Refining a nanobody against a Halobacteriovorax PqqD family protein

The target was a PqqD family protein from Halobacteriovorax, or possibly one domain of it: MFIKRGHYNKERTTDRSNPILNNPEGKSFQVTYMSAFIWEALDGETSINEISQKIEETSKVDKPELSNIVESIVHQLRDVGLVGRIG

The starting binder was a nanobody, numbered here sequentially along its chain: QVQLVESGGGLVQPGGSLRLSCAASGITIKYYTVGWYRQAPGKQRELVARSTVGGRLNYADSVKGRFTISRDNDKSTVYLQMNSLKPEDTAVYYCNIRRMGIFSDGIYESWGQGTQVTVSS

Here is the predicted structure of the unmutated complex.
Amino acid sequence: MFIKRGHYNKERTTDRSNPILNNPEGKSFQVTYMSAFIWEALDGETSINEISQKIEETSKVDKPELSNIVESIVHQLRDVGLVGRIG
Amino acid sequence: QVQLVESGGGLVQPGGSLRLSCAASGITIKYYTVGWYRQAPGKQRELVARSTVGGRLNYADSVKGRFTISRDNDKSTVYLQMNSLKPEDTAVYYCNIRRMGIFSDGIYESWGQGTQVTVSS
């Protein structure tokens, strides 16, 4: 299971800019809207499959590719300290 | 950090076969769309074969039924099996990987240095 780390930087995010997330070490990352959505959904209880289903309801991406894309984004977020692993 | 190294090119007679390999270092290719492109002298680089992150395969019309892309995620290696080779397949073949990145500046993409394939009598 995965859980988001850090926080959403509302002070630096404008309506016309991509979201800015700060990791626990204070680094700022301007991420895609999809990456921020996935990050917000990672609460330690919601699976990658469940996140993929939520995105599928709002997009036309085939489910197998979407799960792989979501998994890739989760690993990339983890590499920069925005996601941790539980268990 | 990511380095792609192609191998397996060479000189072959028409009707022959070659198997290209592309070793990716520093990453797992599981989360990437992988592909082979080629460029003949004086021509633009063109797609030959692609394997998407979900496993969907795409081939150029000129190679359908003759070429097969595959990958081994455990070895971080992409392959191109080329059968029934023709002189018009002569080109430098490049390995490509790409994925959706998390940052707002777009797609992460990397290219190999290329391997020469020459099909001649």
């Amino acid at each position: 299971m995965f859980i988001k780390r850090g926080h959403y930087n509302k002070e630096r995010t404008t309506d016309r800019s991509n979201p800015i997330l700060n990791n626990p070490e204070g680094k700022s990352f301007q991420v895609t809207y999809m990456s921020a959505f996935i990050w917000e959904a990672l609460d330690g209880e919601t699976s990658i499959n469940e996140i993929s289903q939520k995105i599928e309801e709002t997009s036309k991406v085939d489910k197998p590719e979407l799960s792989n894309i979501v998994e890739s984004i989760v690993h990339q977020l983890r590499d920069v300290g925005l996601v941790g692993r539980i268990g | 950090q990511v380095q792609l190294v192609e191998s397996g090119g060479g000189l072959v007679q028409p009707g022959g076969s070659l198997r290209l390999s592309c070793a990716a270092s520093g990453i797992t290719i599981k989360y990437y769309t992988v592909g082979w492109y080629r460029q003949a002298p004086g021509k633009q680089r063109e797609l030959v074969a692609r394997s998407t992150v979900g496993g969907r395969l795409n081939y150029a019309d000129s190679v359908k039924g003759r070429f097969t892309i595959s990958r081994d995620n455990d070895k971080s290696t992409v392959y191109l099996q080329m059968n029934s080779l023709k002189p018009e397949d002569t080109a430098v073949y490049y390995c490509n990987i790409r994925r959706m990145g998390i940052f707002s500046d777009g797609i992460y993409e990397s290219w190999g240095q290329g391997t020469q394939v020459t099909v001649s009598s």

The site on the target combined a helical stretch from Ser67 to Val80, the nearby Glu65, and a segment running from a strand (Phe29, Gln30) through a loop (Val31, Thr32) to helical Ser35. The binder's CDR1 and CDR2 loops lay mainly along the helical stretch, while CDR3 reached across both parts. All complexes were modelled, and the binding outcomes drawn from them were predictions, not measurements.

The first step put phenylalanine in place of Arg99 and valine in place of Met100 in CDR3. Arg99 had rested against target Gln76, to which the backbone of Met100 was hydrogen-bonded. The variant was predicted to bind more tightly and became the best design so far. Phe99 lay against target Gln76 and Val80, and Val100 kept the backbone bond. Added nonpolar contact may have outweighed the salt bridges lost as the binder shifted, though neither substitution was tested alone.

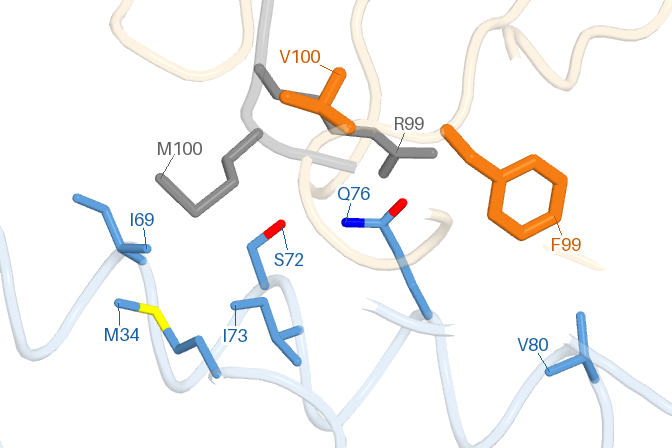
Phenylalanine in place of Arg99 and valine in place of Met100 near target Ile73, Gln76 and Val80, with old side chains gray, new ones orange and target residues blue. Dashes in these pictures mark polar contacts in a single prediction; the text goes by what most predictions agree on, which may be fewer bonds.

Next came asparagine in place of Tyr31 in CDR1 and serine in place of Phe99. Tyr31 had packed along target Glu71, Ser72 and His75 and hydrogen-bonded to Glu71 and His75, while Phe99 had covered Gln76 and Val80. A much weaker binder was expected, and the pair was dropped. No reliable pose emerged, perhaps because small polar groups could not replace the rings' packing.

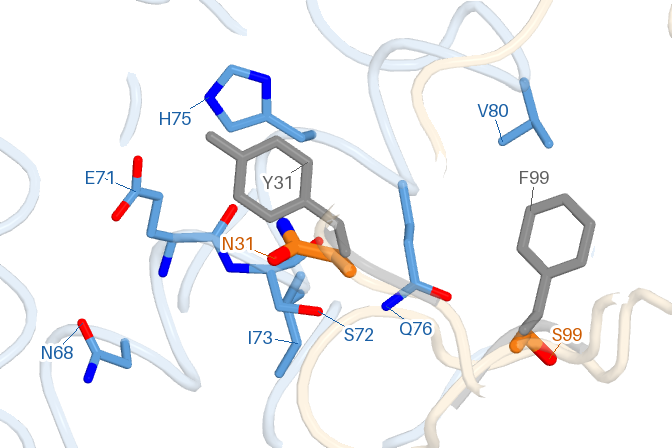
Asparagine in place of Tyr31 and serine in place of Phe99, laid onto the earlier pose by target Glu71, His75 and Gln76.

The third step tried phenylalanine in place of Tyr31, removing only the hydroxyl from the side chain that bonded to target Glu71 and His75. Binding was predicted to be far weaker, so tyrosine stayed. The complex again could not be modelled with confidence, suggesting that this pose depended on the hydroxyl.

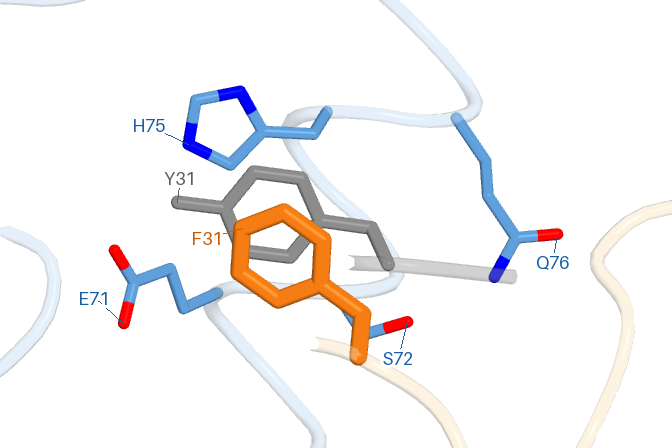
Phenylalanine in place of Tyr31 beside target Glu71, Ser72 and His75.

The fourth step introduced isoleucine in place of Thr33 in CDR1 and serine in place of Gly101 in CDR3. Thr33 had no consistent partner, whereas the backbone of Gly101 bonded to target Thr32 and Ser35. This design was expected to be a stronger binder and was carried forward. Ile33 leaned on target Asn68, and Ser101 only grazed the target. The binder also moved: its Tyr31 left target Glu71 for Gln76 and Asp79, and its Lys30 formed a salt bridge with Asp79. Either substitution, or the repositioning they brought together, could have accounted for the gain.

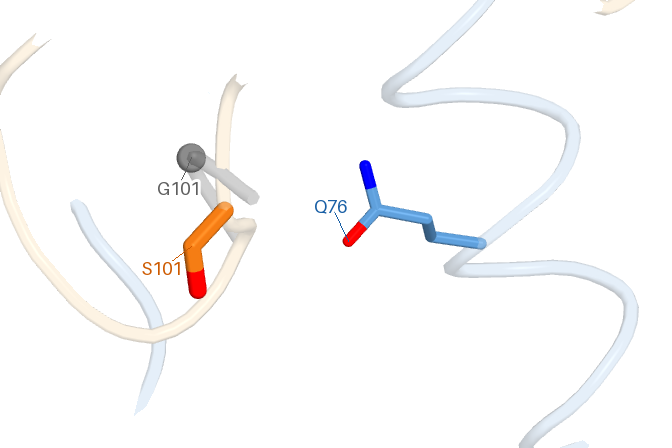
Serine in place of Gly101 near target Gln76.

Proline in place of Arg50 followed, at a CDR2 position in faint contact with target Glu65 and Asn68. The variant was predicted to bind more weakly and was set aside. Pro50 made no lasting contact, and binder Val100 came away from target Ile73. Losing a positive charge near Glu65 may have mattered, as may proline's constraint on the backbone.

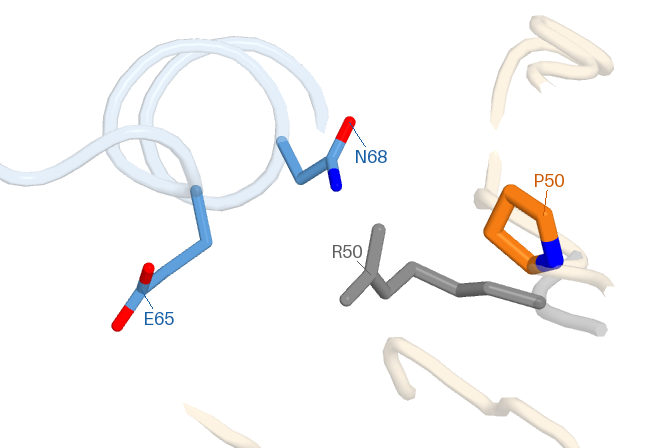
Proline in place of Arg50 near target Glu65 and Asn68.

The sixth step combined tyrosine in place of the lightly engaged Arg50 with histidine in place of Phe103, a CDR3 residue seated on target Phe29 and Val31. The prediction was for much weaker binding, and neither was kept. Tyr50 found no stable partner. His103 left target Phe29 and hydrogen-bonded to Asn18, and the shifted binder lost its salt bridge to Asp79. The new polar contacts may have been a poor exchange for aromatic packing, although the loss of Arg50 could also have contributed.

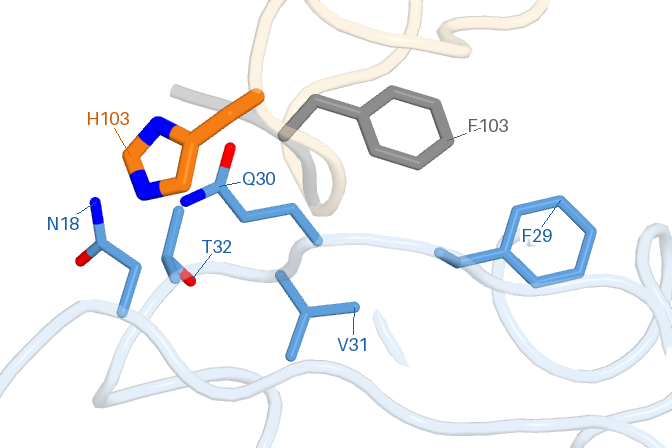
Histidine in place of Phe103 among target Asn18, Phe29 and Val31.

The seventh step placed glycine in place of Thr52 in CDR2 and serine in place of Phe103. Thr52 had touched target Asn68 and hydrogen-bonded to Glu71, and Phe103 had covered Phe29 and Val31. The result was expected to be a far weaker binder and was discarded. Gly52 lost hold of the helix, Ser103 turned to target Asn18, and binder Ile102 lost its backbone bond to Gln76. Shrinking both side chains probably loosened both parts of the interface.

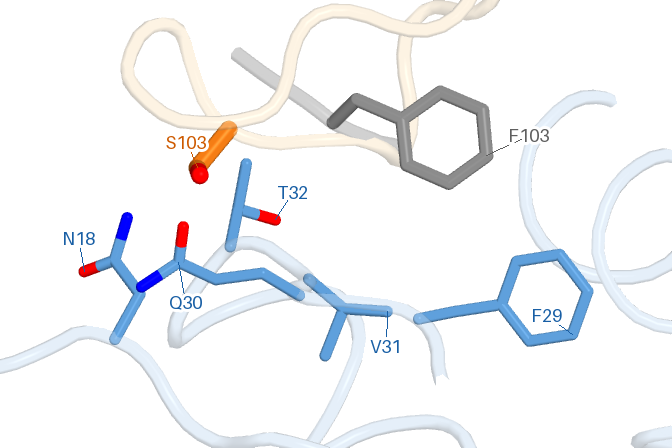
Serine in place of Phe103 near target Asn18, Phe29 and Val31.

Then came glycine in place of Phe99, which by now only brushed target Gln76. Weaker binding was predicted, and phenylalanine was retained. Gly99 made no persistent contact. So small a contact change explained little, but glycine's flexibility may have unsettled CDR3.

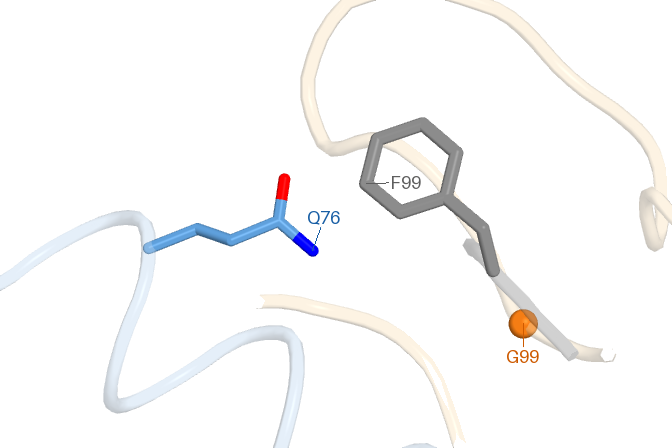
Glycine in place of Phe99 beside target Gln76.

The ninth step paired glutamate in place of Arg56 in CDR2 with serine in place of Phe103. Arg56 had a hydrogen bond to target Asn68 and a salt bridge to Glu71, while Phe103 lay on Phe29 and Val31. This variant was predicted to bind much more weakly and was not adopted. Glu56 disengaged, Ser103 moved to target Asn18 and Gln30, and the pose changed. Repulsion from target Glu71 and loss of the ring's packing were both plausible causes.

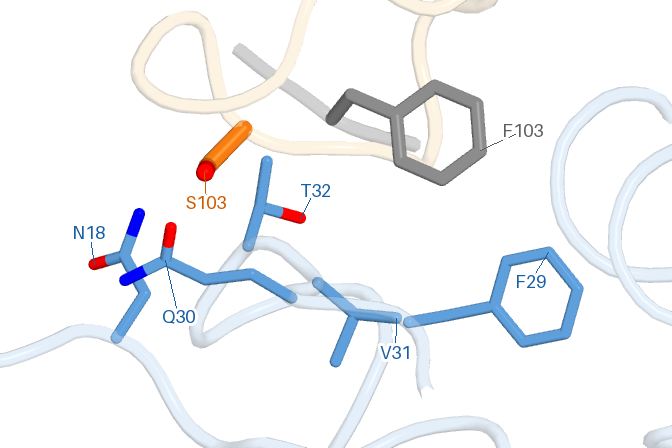
Serine in place of Phe103 by target Asn18, Phe29 and Gln30.

The tenth step tested proline in place of Asp105, a CDR3 residue that just skimmed target Thr32. Predicted binding was about the same, and aspartate remained. Pro105 made equally light contact, suggesting that this side chain contributed little.

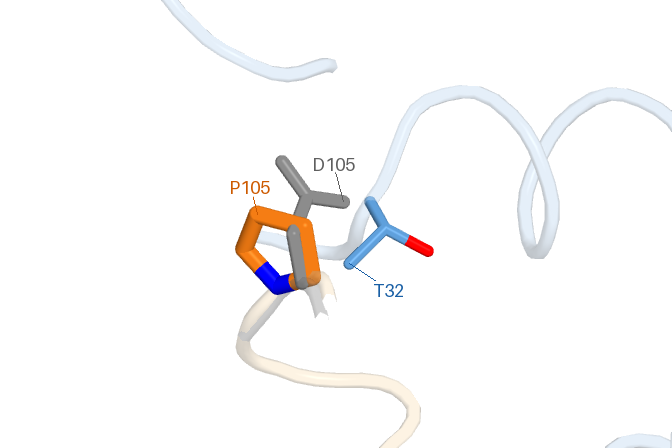
Proline in place of Asp105 near target Thr32.

The eleventh step returned to phenylalanine in place of Tyr31. Since the fourth step, the tyrosine had lain against target Gln76 and Asp79, hydrogen-bonding to the latter. The variant was predicted to bind more tightly and became the best design so far. Phe31 kept the backbone bond to target Ser72 and spread across His75, Gln76 and Asp79. The same substitution had thus given opposite outcomes in different poses. Here the hydroxyl was apparently dispensable, perhaps because binder Lys30 already engaged Asp79 and the plain ring fitted better against His75.

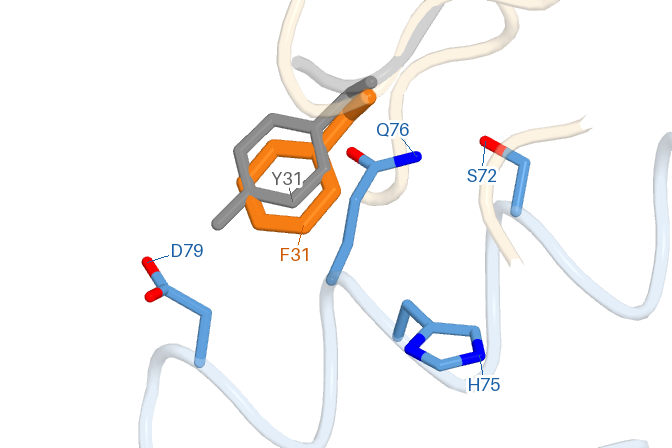
Phenylalanine in place of Tyr31 against target His75, Gln76 and Asp79.

The twelfth step put threonine in place of Ile102. This CDR3 side chain had nestled among target Ser35, Ile73, Gln76 and Leu77, with its backbone bonded to Thr32 and Gln76. A far weaker binder was expected, so isoleucine stayed. Thr102 kept those bonds and added hydrogen bonding to target Ser35 and Gln76, but no longer reached Ile73. A shorter, polar side chain probably filled this largely hydrophobic pocket poorly, whatever bonds it gained.

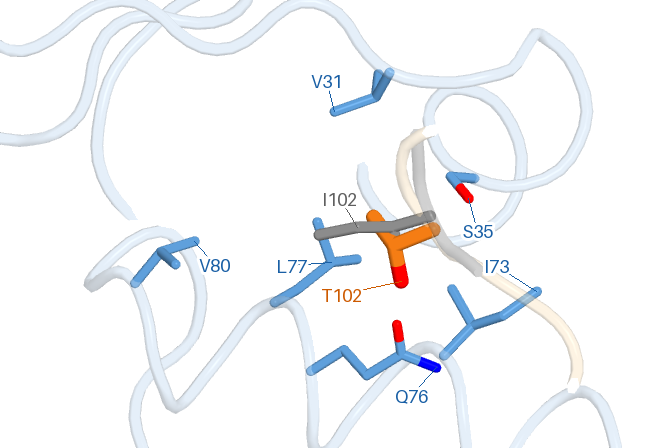
Threonine in place of Ile102 among target Ser35, Ile73, Gln76 and Leu77.

Tyrosine in place of Phe103 was tried next, at the ring resting on target Phe29 and Val31. The variant was predicted to bind about as tightly, and the best design so far was unchanged. Tyr103 covered the same residues, so the ring seemed to do the work, with the hydroxyl merely tolerated.

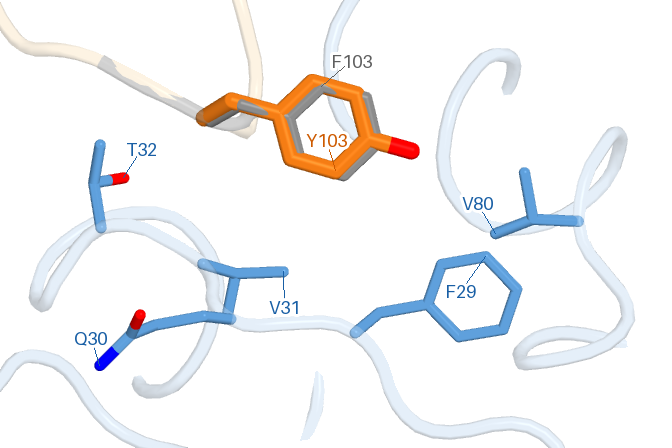
Tyrosine in place of Phe103 against target Phe29 and Val31.

The fourteenth step brought isoleucine in place of Val53 and lysine in place of Arg56, both in CDR2. Val53 had sat against target Ser72 and His75, and Arg56 had held Asn68 and Glu71. Much weaker binding was predicted, and the pair was rejected. Ile53 retained only target His75, while Lys56 bonded to Ser67 instead of arginine's partners. Positive charge alone may not have replaced arginine's broad hydrogen-bonding group, though the bulkier isoleucine could equally have disturbed the fit.

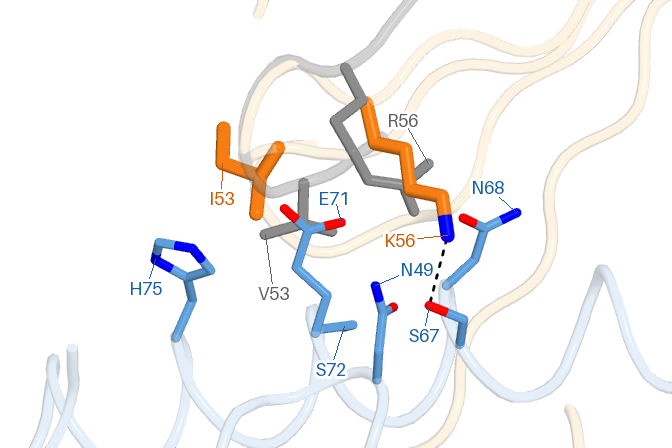
Isoleucine in place of Val53 and lysine in place of Arg56 along target Ser67, Asn68, Glu71, Ser72 and His75.

The fifteenth step used tyrosine in place of both Ile33, which touched target Asn68, and Phe103, which touched Phe29 and Val31. The design was expected to be a much weaker binder and went no further. Tyr33 still met target Asn68, but binder Thr52 no longer did, and Tyr103 kept only Phe29. Since Tyr103 alone had been neutral, crowding by the large ring at 33 was the likelier cause.

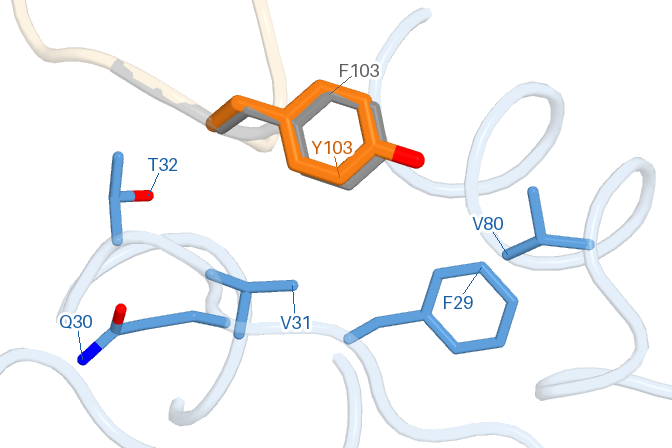
Tyrosine in place of Phe103 near target Phe29 and Val31.

The sixteenth step tried methionine in place of Phe31, which spanned target His75, Gln76 and Asp79, and leucine in place of Phe103, which covered Phe29 and Val31. It was predicted to bind far more weakly, and both rings were kept. Met31 held similar packing but lost the backbone bond to target Ser72, Leu103 only grazed Gln30 and Thr32, and binder Lys30 lost its salt bridge. Hydrophobicity without a flat ring seemed insufficient at one or both positions.

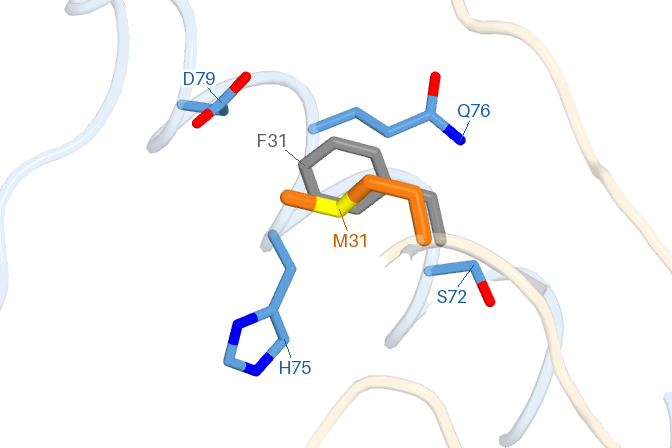
Methionine in place of Phe31 beside target Ser72, His75, Gln76 and Asp79.

The best design overall came from the eleventh step and differed from the start by Phe31, Ile33, Phe99, Val100 and Ser101. It had a confidently modelled interface and was predicted to bind far more tightly than the starting nanobody. Its sequence was: QVQLVESGGGLVQPGGSLRLSCAASGITIKFYIVGWYRQAPGKQRELVARSTVGGRLNYADSVKGRFTISRDNDKSTVYLQMNSLKPEDTAVYYCNIRFVSIFSDGIYESWGQGTQVTVSS

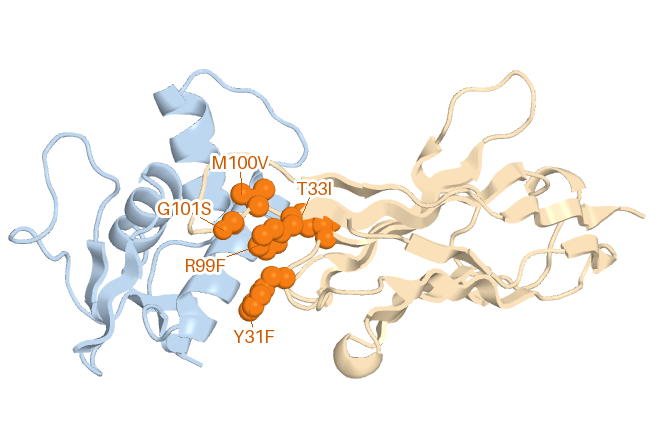
The whole final complex, with the target pale blue, the binder pale orange and side chains that differ from the start as orange spheres.

For this target, the predictions favored a nonpolar CDR3 anchor: isoleucine at binder position 102 against target Ile73 and Leu77, and phenylalanine or tyrosine at 103 over Phe29 and Val31. Phenylalanine at 99 and valine at 100 supported it along the helix. In CDR1 they favored an aromatic ring at 31, with phenylalanine preferred once it lay by target Gln76 and Asp79, and isoleucine at 33 against Asn68. The target's acidic residues were matched by binder Lys30 at Asp79, Arg50 and Arg98 at Glu65, and Arg56 at Glu71, with Thr52 and Val53 fitting the helix alongside.

The predictions disfavored threonine at 102, glycine at 99, proline at 50 and, on evidence from paired substitutions, a large ring at 33, small or aliphatic replacements for the aromatic residues, and replacing Arg56. Extra hydrogen bonds did not make up for lost nonpolar packing, and the value of a side chain could reverse when the binder's pose changed.